Designing a nanobody against a YgjP-like protein

A tryptophan sits on a helix amid leucines and isoleucines at the chosen site of the target, a YgjP-like metallopeptidase domain-containing protein from Johnsonella ignava. All structures and binding outcomes here are predicted by computer, not measured in a laboratory.

Target sequence: MSKYNETEFIKLDSFYTKDIIYGWIHGTGGVLFRQKLSRWANIMGVHFNRACVKDLSSRWGSCSSNKNLNFCCKIFLLPESLADYIMVHELAHLRYLNHSQKFWDMVSTYIPDYKQRRNELKKYI

Starting nanobody: QVQLVESGGGLVQAGDSLRLSCAASGRTDSIAYLGWFRQAPGKERERVASISLSWSGTDYADSVKGRFTISRDNAKRTLYLQMNTLKPEDTAVYYCAAIDRSFNLYWGQGTQVTVSS

Modelled complex:
Amino acid sequence: MSKYNETEFIKLDSFYTKDIIYGWIHGTGGVLFRQKLSRWANIMGVHFNRACVKDLSSRWGSCSSNKNLNFCCKIFLLPESLADYIMVHELAHLRYLNHSQKFWDMVSTYIPDYKQRRNELKKYI
Amino acid sequence: QVQLVESGGGLVQAGDSLRLSCAASGRTDSIAYLGWFRQAPGKERERVASISLSWSGTDYADSVKGRFTISRDNAKRTLYLQMNTLKPEDTAVYYCAAIDRSFNLYWGQGTQVTVSS
């Protein structure tokens, strides 16, 4: 009895973690995500074709030349300020596909402390 | 590490209310998500309700919307599930779950809820 663990500890890039995150996305989380992304797009004066949430293995997001955005589903586990940076970063790619000075000028217009947020993001994954 | 301990389960009649609690201890400042799951005999574990601590939102399974309310007492580090208008279909073991910012998933040991007609 005293050796029985009260909490099962599992580190999962696994079915349950994905199910939990995607369950959130299919419910209220997806609405919040679309609202926040659309609000940023409107503020930044850009338009995207589609946005998808996927289990990305090595990046937080991407933007194709066809204006298709992808975001890592783990974005929902980040502090909101870091999620904002990721969204603004990918939305800026709708205008500047590479990380030119113009790209960073655009990002800094909407998130002036982006360097701090980028550094903070290194603590995750 | 995060430890989760559920309480508040029991035997009740259809139409009754019950409040489940989940006490969290350990590295609770690293938790990004809290939720309630349930597992009825012979069925898979299913999500019931959740709270995002990062984005300040809640979510509910369709089967419990309007009847169940998830909430958190930050000072006590306790997650609650208020279950109203209980139905026999709500009979299950209820589990508390947490995901931390390193993507570790933690489960409690569960508390039994039995709803008789």

Numbering runs sequentially along each chain rather than following an antibody scheme. Each round edits the incumbent, the best binder so far.

1. Q: In CDR2, the backbone of binder T58 hydrogen-bonds to target T28. What does T to Y at position 58 do?

A: By the model, binding is about as likely as before, so the incumbent stays. The tyrosine keeps the bond and rests against target T28, without evident benefit.

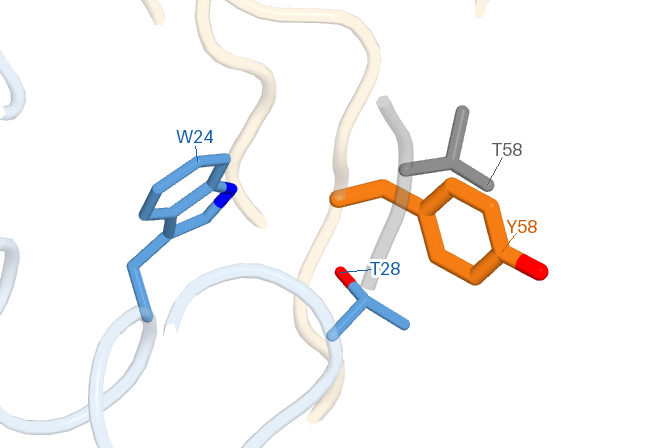
T to Y at position 58, with the old side chain gray, the new one orange, and target W24 and T28 blue. The close-ups each come from a single predicted structure, whose polar contacts are dashed; the text follows the consensus of the predictions, so the two can differ.

2. Q: In CDR1, binder A32 lies against target L77. What follows from A to N at position 32?

A: The predicted chance of binding hardly moves, and the edit is dropped. Asparagine hydrogen-bonds to the backbone of target L77, perhaps an even trade for nonpolar contact.

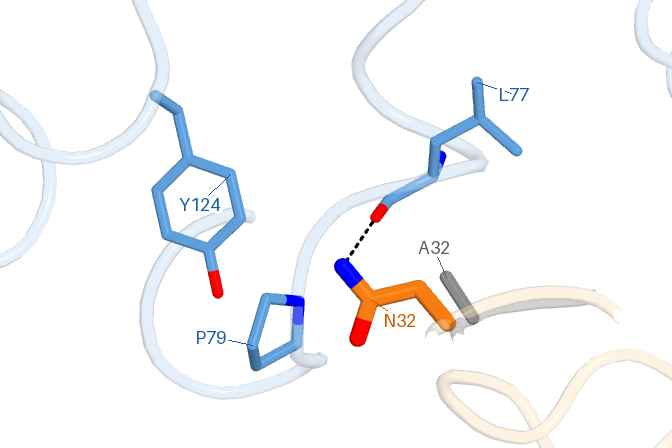
A to N at position 32, with target L77, P79 and Y124.

3. Q: Binder S50 in CDR2 only grazes target W24. How does S to N at position 50 fare?

A: The model sees little difference, and serine stays. Asparagine also just brushes target W24, so it probably adds little.

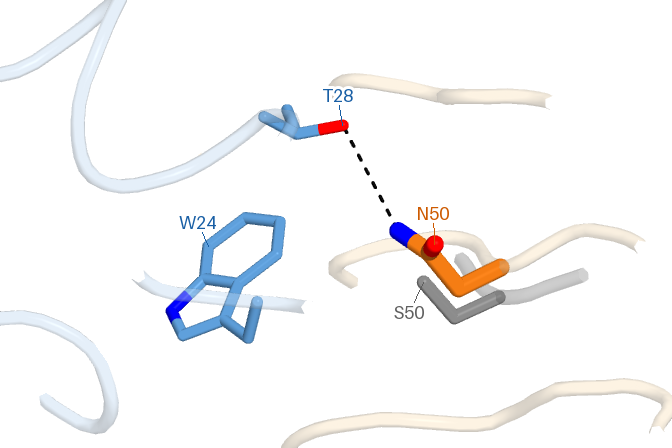
S to N at position 50, with target W24 and T28.

4. Q: Binder A32 touches target L77, binder S54 hydrogen-bonds to the backbone of target L77 and L78, and CDR3's L105 touches target Y16. What comes of A to V at position 32, S to N at position 54 and L to Y at position 105?

A: The design is about as likely to bind, by the model, and none of these edits is kept. The binder shifts: valine still meets target L77, asparagine bonds to that residue's backbone and touches target L78 and P79, and tyrosine contacts target T17 and I20 instead of Y16. Gains and losses may cancel.

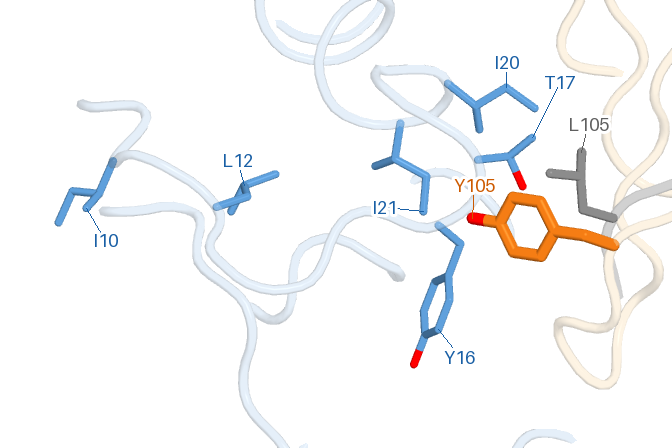
L to Y at position 105, with target Y16, T17 and I20.

5. Q: Binder W55 nestles among target F33, K36, I75, F76, A83 and M87 and hydrogen-bonds to the target L78 backbone. Binder G57 skims target W24 and L32, while binder R101 lies against target P79 and Y124. What happens with W to F at position 55, G to D at position 57 and R to I at position 101?

A: This combination is less likely to bind, by the model, and is discarded. No reliable bound arrangement emerges, so contacts cannot explain the loss or assign it to one edit.

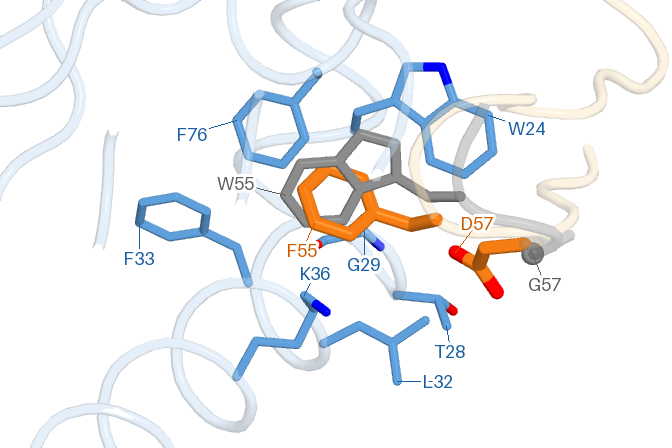
W to F at position 55 and G to D at position 57, with target W24, L32 and F76.

6. Q: Binder Y106 in CDR3 leans on target F9. What does Y to G at position 106 do?

A: Predicted binding is essentially unchanged, and the incumbent stands. Glycine makes no lasting contact, suggesting that target F9 is dispensable as a partner.

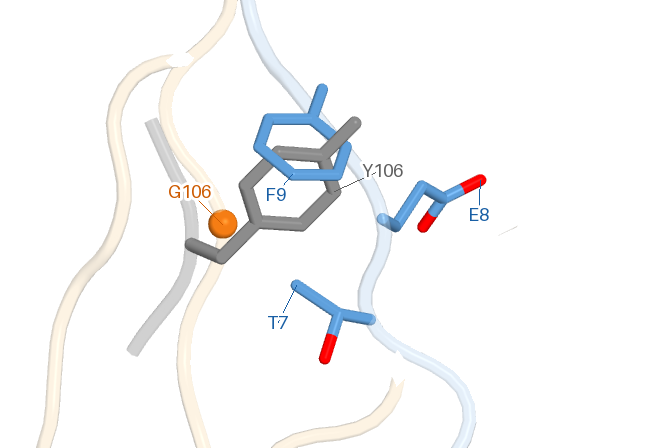
Y to G at position 106, with target T7, E8 and F9.

7. Q: Binder F103 in CDR3 contacts target K74 and L77. How does F to H at position 103 fare?

A: The model finds this design more likely to bind, and it becomes the incumbent. Histidine keeps those contacts and adds target L12, while binder R101 gains a hydrogen bond to the target L77 backbone. A smaller, more polar ring may better suit a spot where lysine borders leucines.

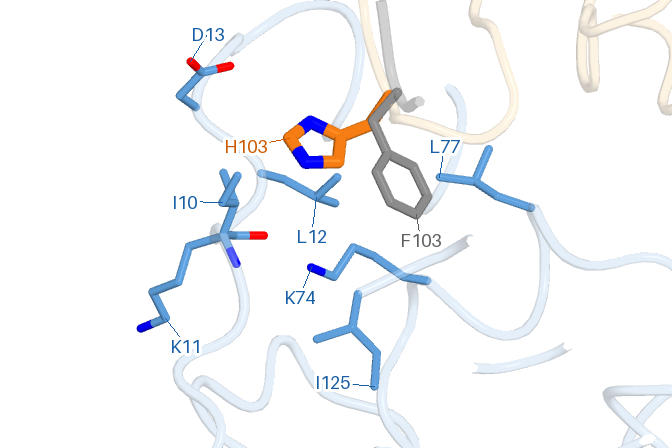
F to H at position 103, with target L12, K74 and L77.

8. Q: Binder R101 in CDR3 now bonds to the target L77 backbone and lies against target P79 and Y124. What follows from R to S at position 101?

A: Binding becomes less likely, by the model, so arginine stays. Serine retains only the contact with target Y124 and is probably too short to span this patch.

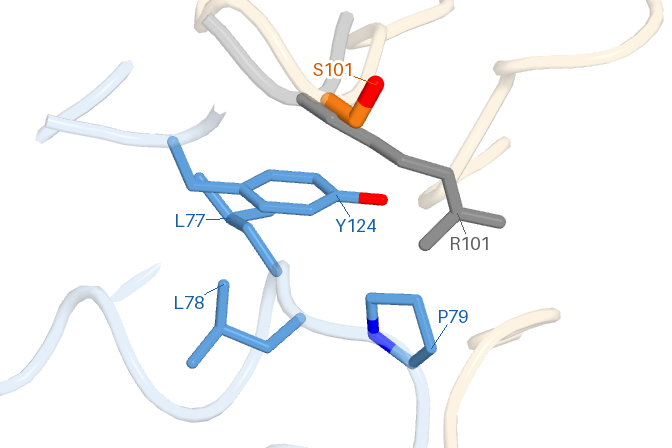
R to S at position 101, with target L77, P79 and Y124.

9. Q: Binder G57 grazes target W24, binder D59 rests on it, and binder I99 touches target T17 and I20. What comes of G to R at position 57, D to R at position 59 and I to T at position 99?

A: By the model, the result is far less likely to bind, and the incumbent holds. The binder cannot be placed with confidence. Arginines might crowd target W24, or threonine might weaken nonpolar packing, but these effects cannot be separated.

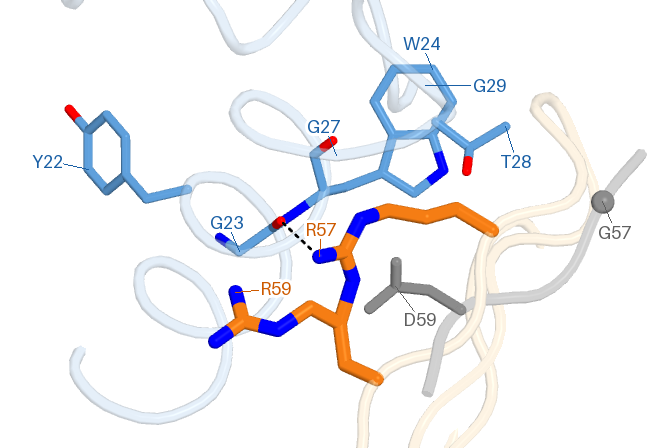
D to R at position 59 and G to R at position 57, with target G23, W24 and T28.

10. Q: With binder D59 resting on target W24, what does D to S at position 59 do?

A: The modelled likelihood of binding stays about level, and aspartate remains. Serine touches target G23 and hydrogen-bonds to its backbone, so a negative charge seems unnecessary here.

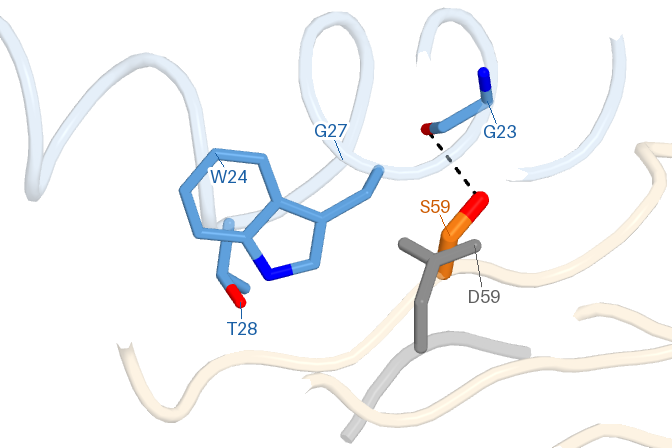
D to S at position 59, with target G23, W24, G27 and T28.

11. Q: In the incumbent, CDR1's Y33 sits among target I20, I21, W24, F76 and L77 and hydrogen-bonds to that tryptophan. What happens with Y to F at position 33?

A: The design is far more likely to bind, by the model, and takes over as incumbent. Phenylalanine keeps the same neighbours without the hydrogen bond, and target W24 now bonds to the backbone of binder S56. Burying a hydroxyl means stripping away its water, so this greasy pocket probably prefers a bare ring.

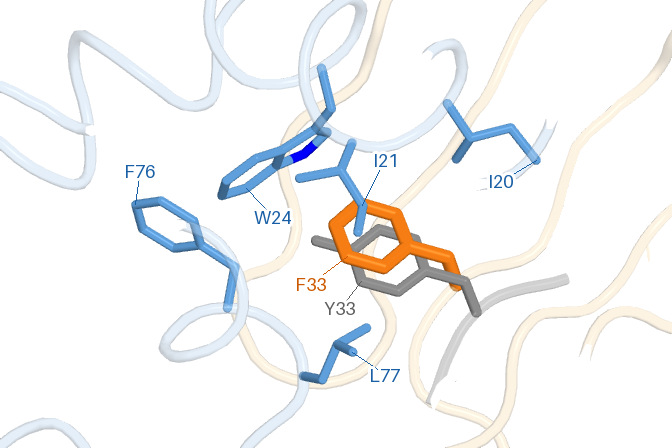
Y to F at position 33, with target I20, I21, W24, F76 and L77.

12. Q: Binder S50 now lightly brushes target I20 and W24. How does S to N at position 50 fare in this incumbent?

A: The model rates it less likely to bind, and it is dropped. Asparagine presses on target I20, while binder F33 loses target I21 and binder R47 loses a bond to the target D19 backbone. An edit tolerated in round 3 may now disturb the fit around the phenylalanine.

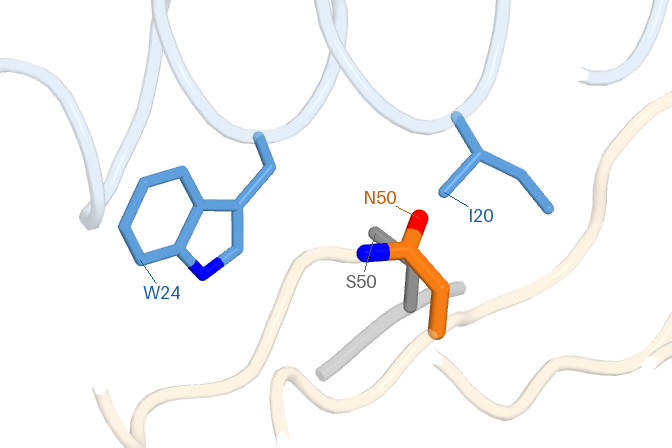
S to N at position 50, with target I20 and W24.

13. Q: Binder W55 touches target W24, F33, K36, F76, A83 and M87, and the backbones of binder S56 and T58 bond to target W24 and T28, respectively. What follows from W to F at position 55, S to G at position 56 and T to Y at position 58?

A: Together they make binding more likely, by the model, and all are carried forward. Phenylalanine meets target W24, F76, E80 and A83, the backbone bonds persist, and tyrosine adds packing against target T28. A smaller ring and a flexible glycine may help the loop settle, but no single edit can be credited. The tyrosine alone made little difference in round 1.

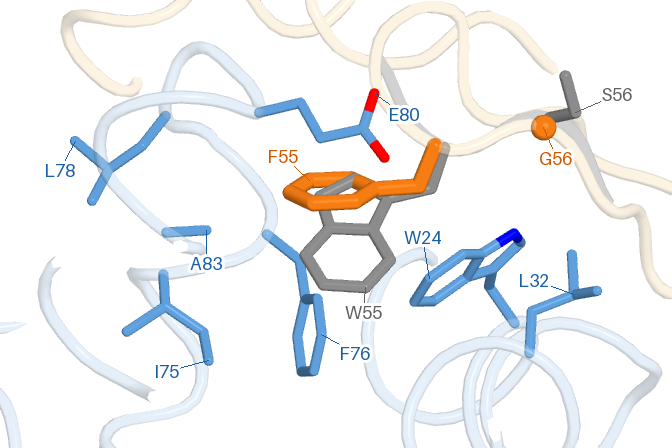
W to F at position 55 and S to G at position 56, with target W24, F76, E80 and A83.

14. Q: Binder F33 contacts target I20, I21, W24, F76 and L77; binder F55 meets target W24, F76, E80 and A83; and binder H103 touches target I10, L12, K74 and L77. What comes of F to Y at position 33, F to W at position 55 and H to F at position 103?

A: Binding is far less likely, by the model, and the incumbent stays. Tyrosine loses target I21 and F76. Tryptophan loses target W24 and E80, though it gains other contacts, and phenylalanine trades target I10 and L12 for W60. Poorer packing at positions 33 and 103 would fit rounds 7 and 11, but each edit's share is unknown.

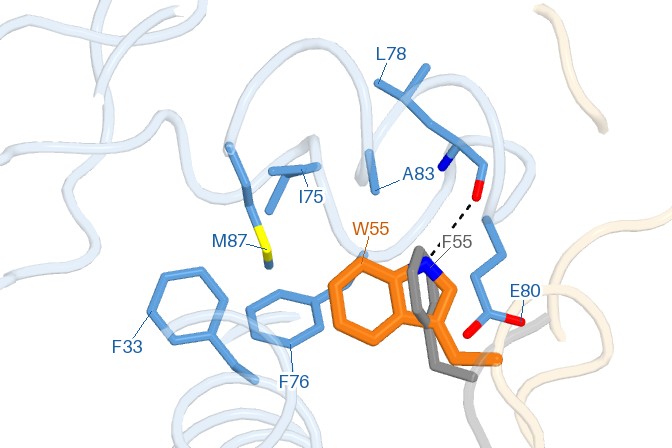
F to W at position 55, with target F33, I75, F76, A83 and M87.

15. Q: Binder D100 in CDR3 scarcely reaches target L77. What does D to S at position 100 do?

A: The model judges binding about equally likely, and the edit is not kept. Serine is just as marginal a neighbour of target L77, which probably explains the indifference.

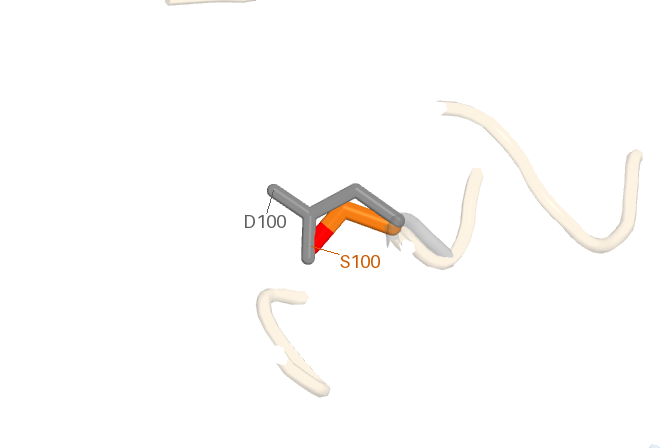
D to S at position 100, with no target residue near enough to draw.

The best design overall comes from round 13 and carries the new binder residues F33, F55, G56, Y58 and H103. By the model, it is far more likely to bind than the starting nanobody, and its interface is predicted with confidence.

Final nanobody: QVQLVESGGGLVQAGDSLRLSCAASGRTDSIAFLGWFRQAPGKERERVASISLSFGGYDYADSVKGRFTISRDNAKRTLYLQMNTLKPEDTAVYYCAAIDRSHNLYWGQGTQVTVSS

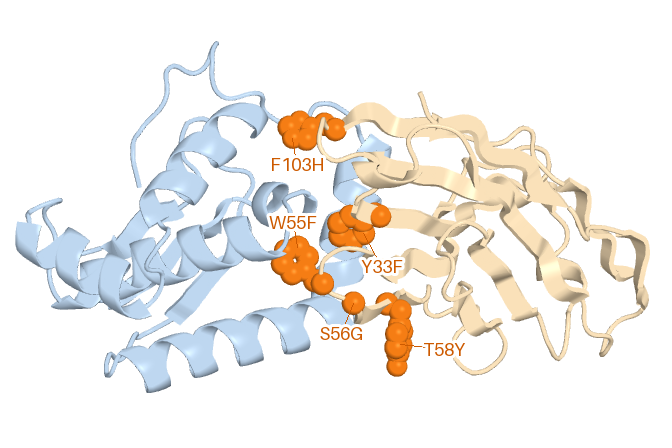
The final complex, with the target pale blue, the binder pale orange and side chains that differ from the start as orange spheres.

The predictions favor a binder that covers the nonpolar patch around target I20, W24, F76 and L77. The clearest preferences in the binder are a ring without a hydroxyl at position 33, histidine over phenylalanine at 103, and arginine's reach at 101 toward target P79 and Y124. In CDR2, they favor F55, G56 and Y58 as a set, with the loop's backbone hydrogen-bonding to target W24 and T28. Binder I99, L105 and the framework's F37 add nonpolar contact around target Y16 and I20, and binder R47 forms a salt bridge with target D19, though none is tested alone.

Binder positions 32, 59, 100 and 106 tolerate the single edits tried. The predictions argue against serine at 101, asparagine at 50 once binder F33 is present, and the tested combinations that put a charged side chain at 57, beside target W24.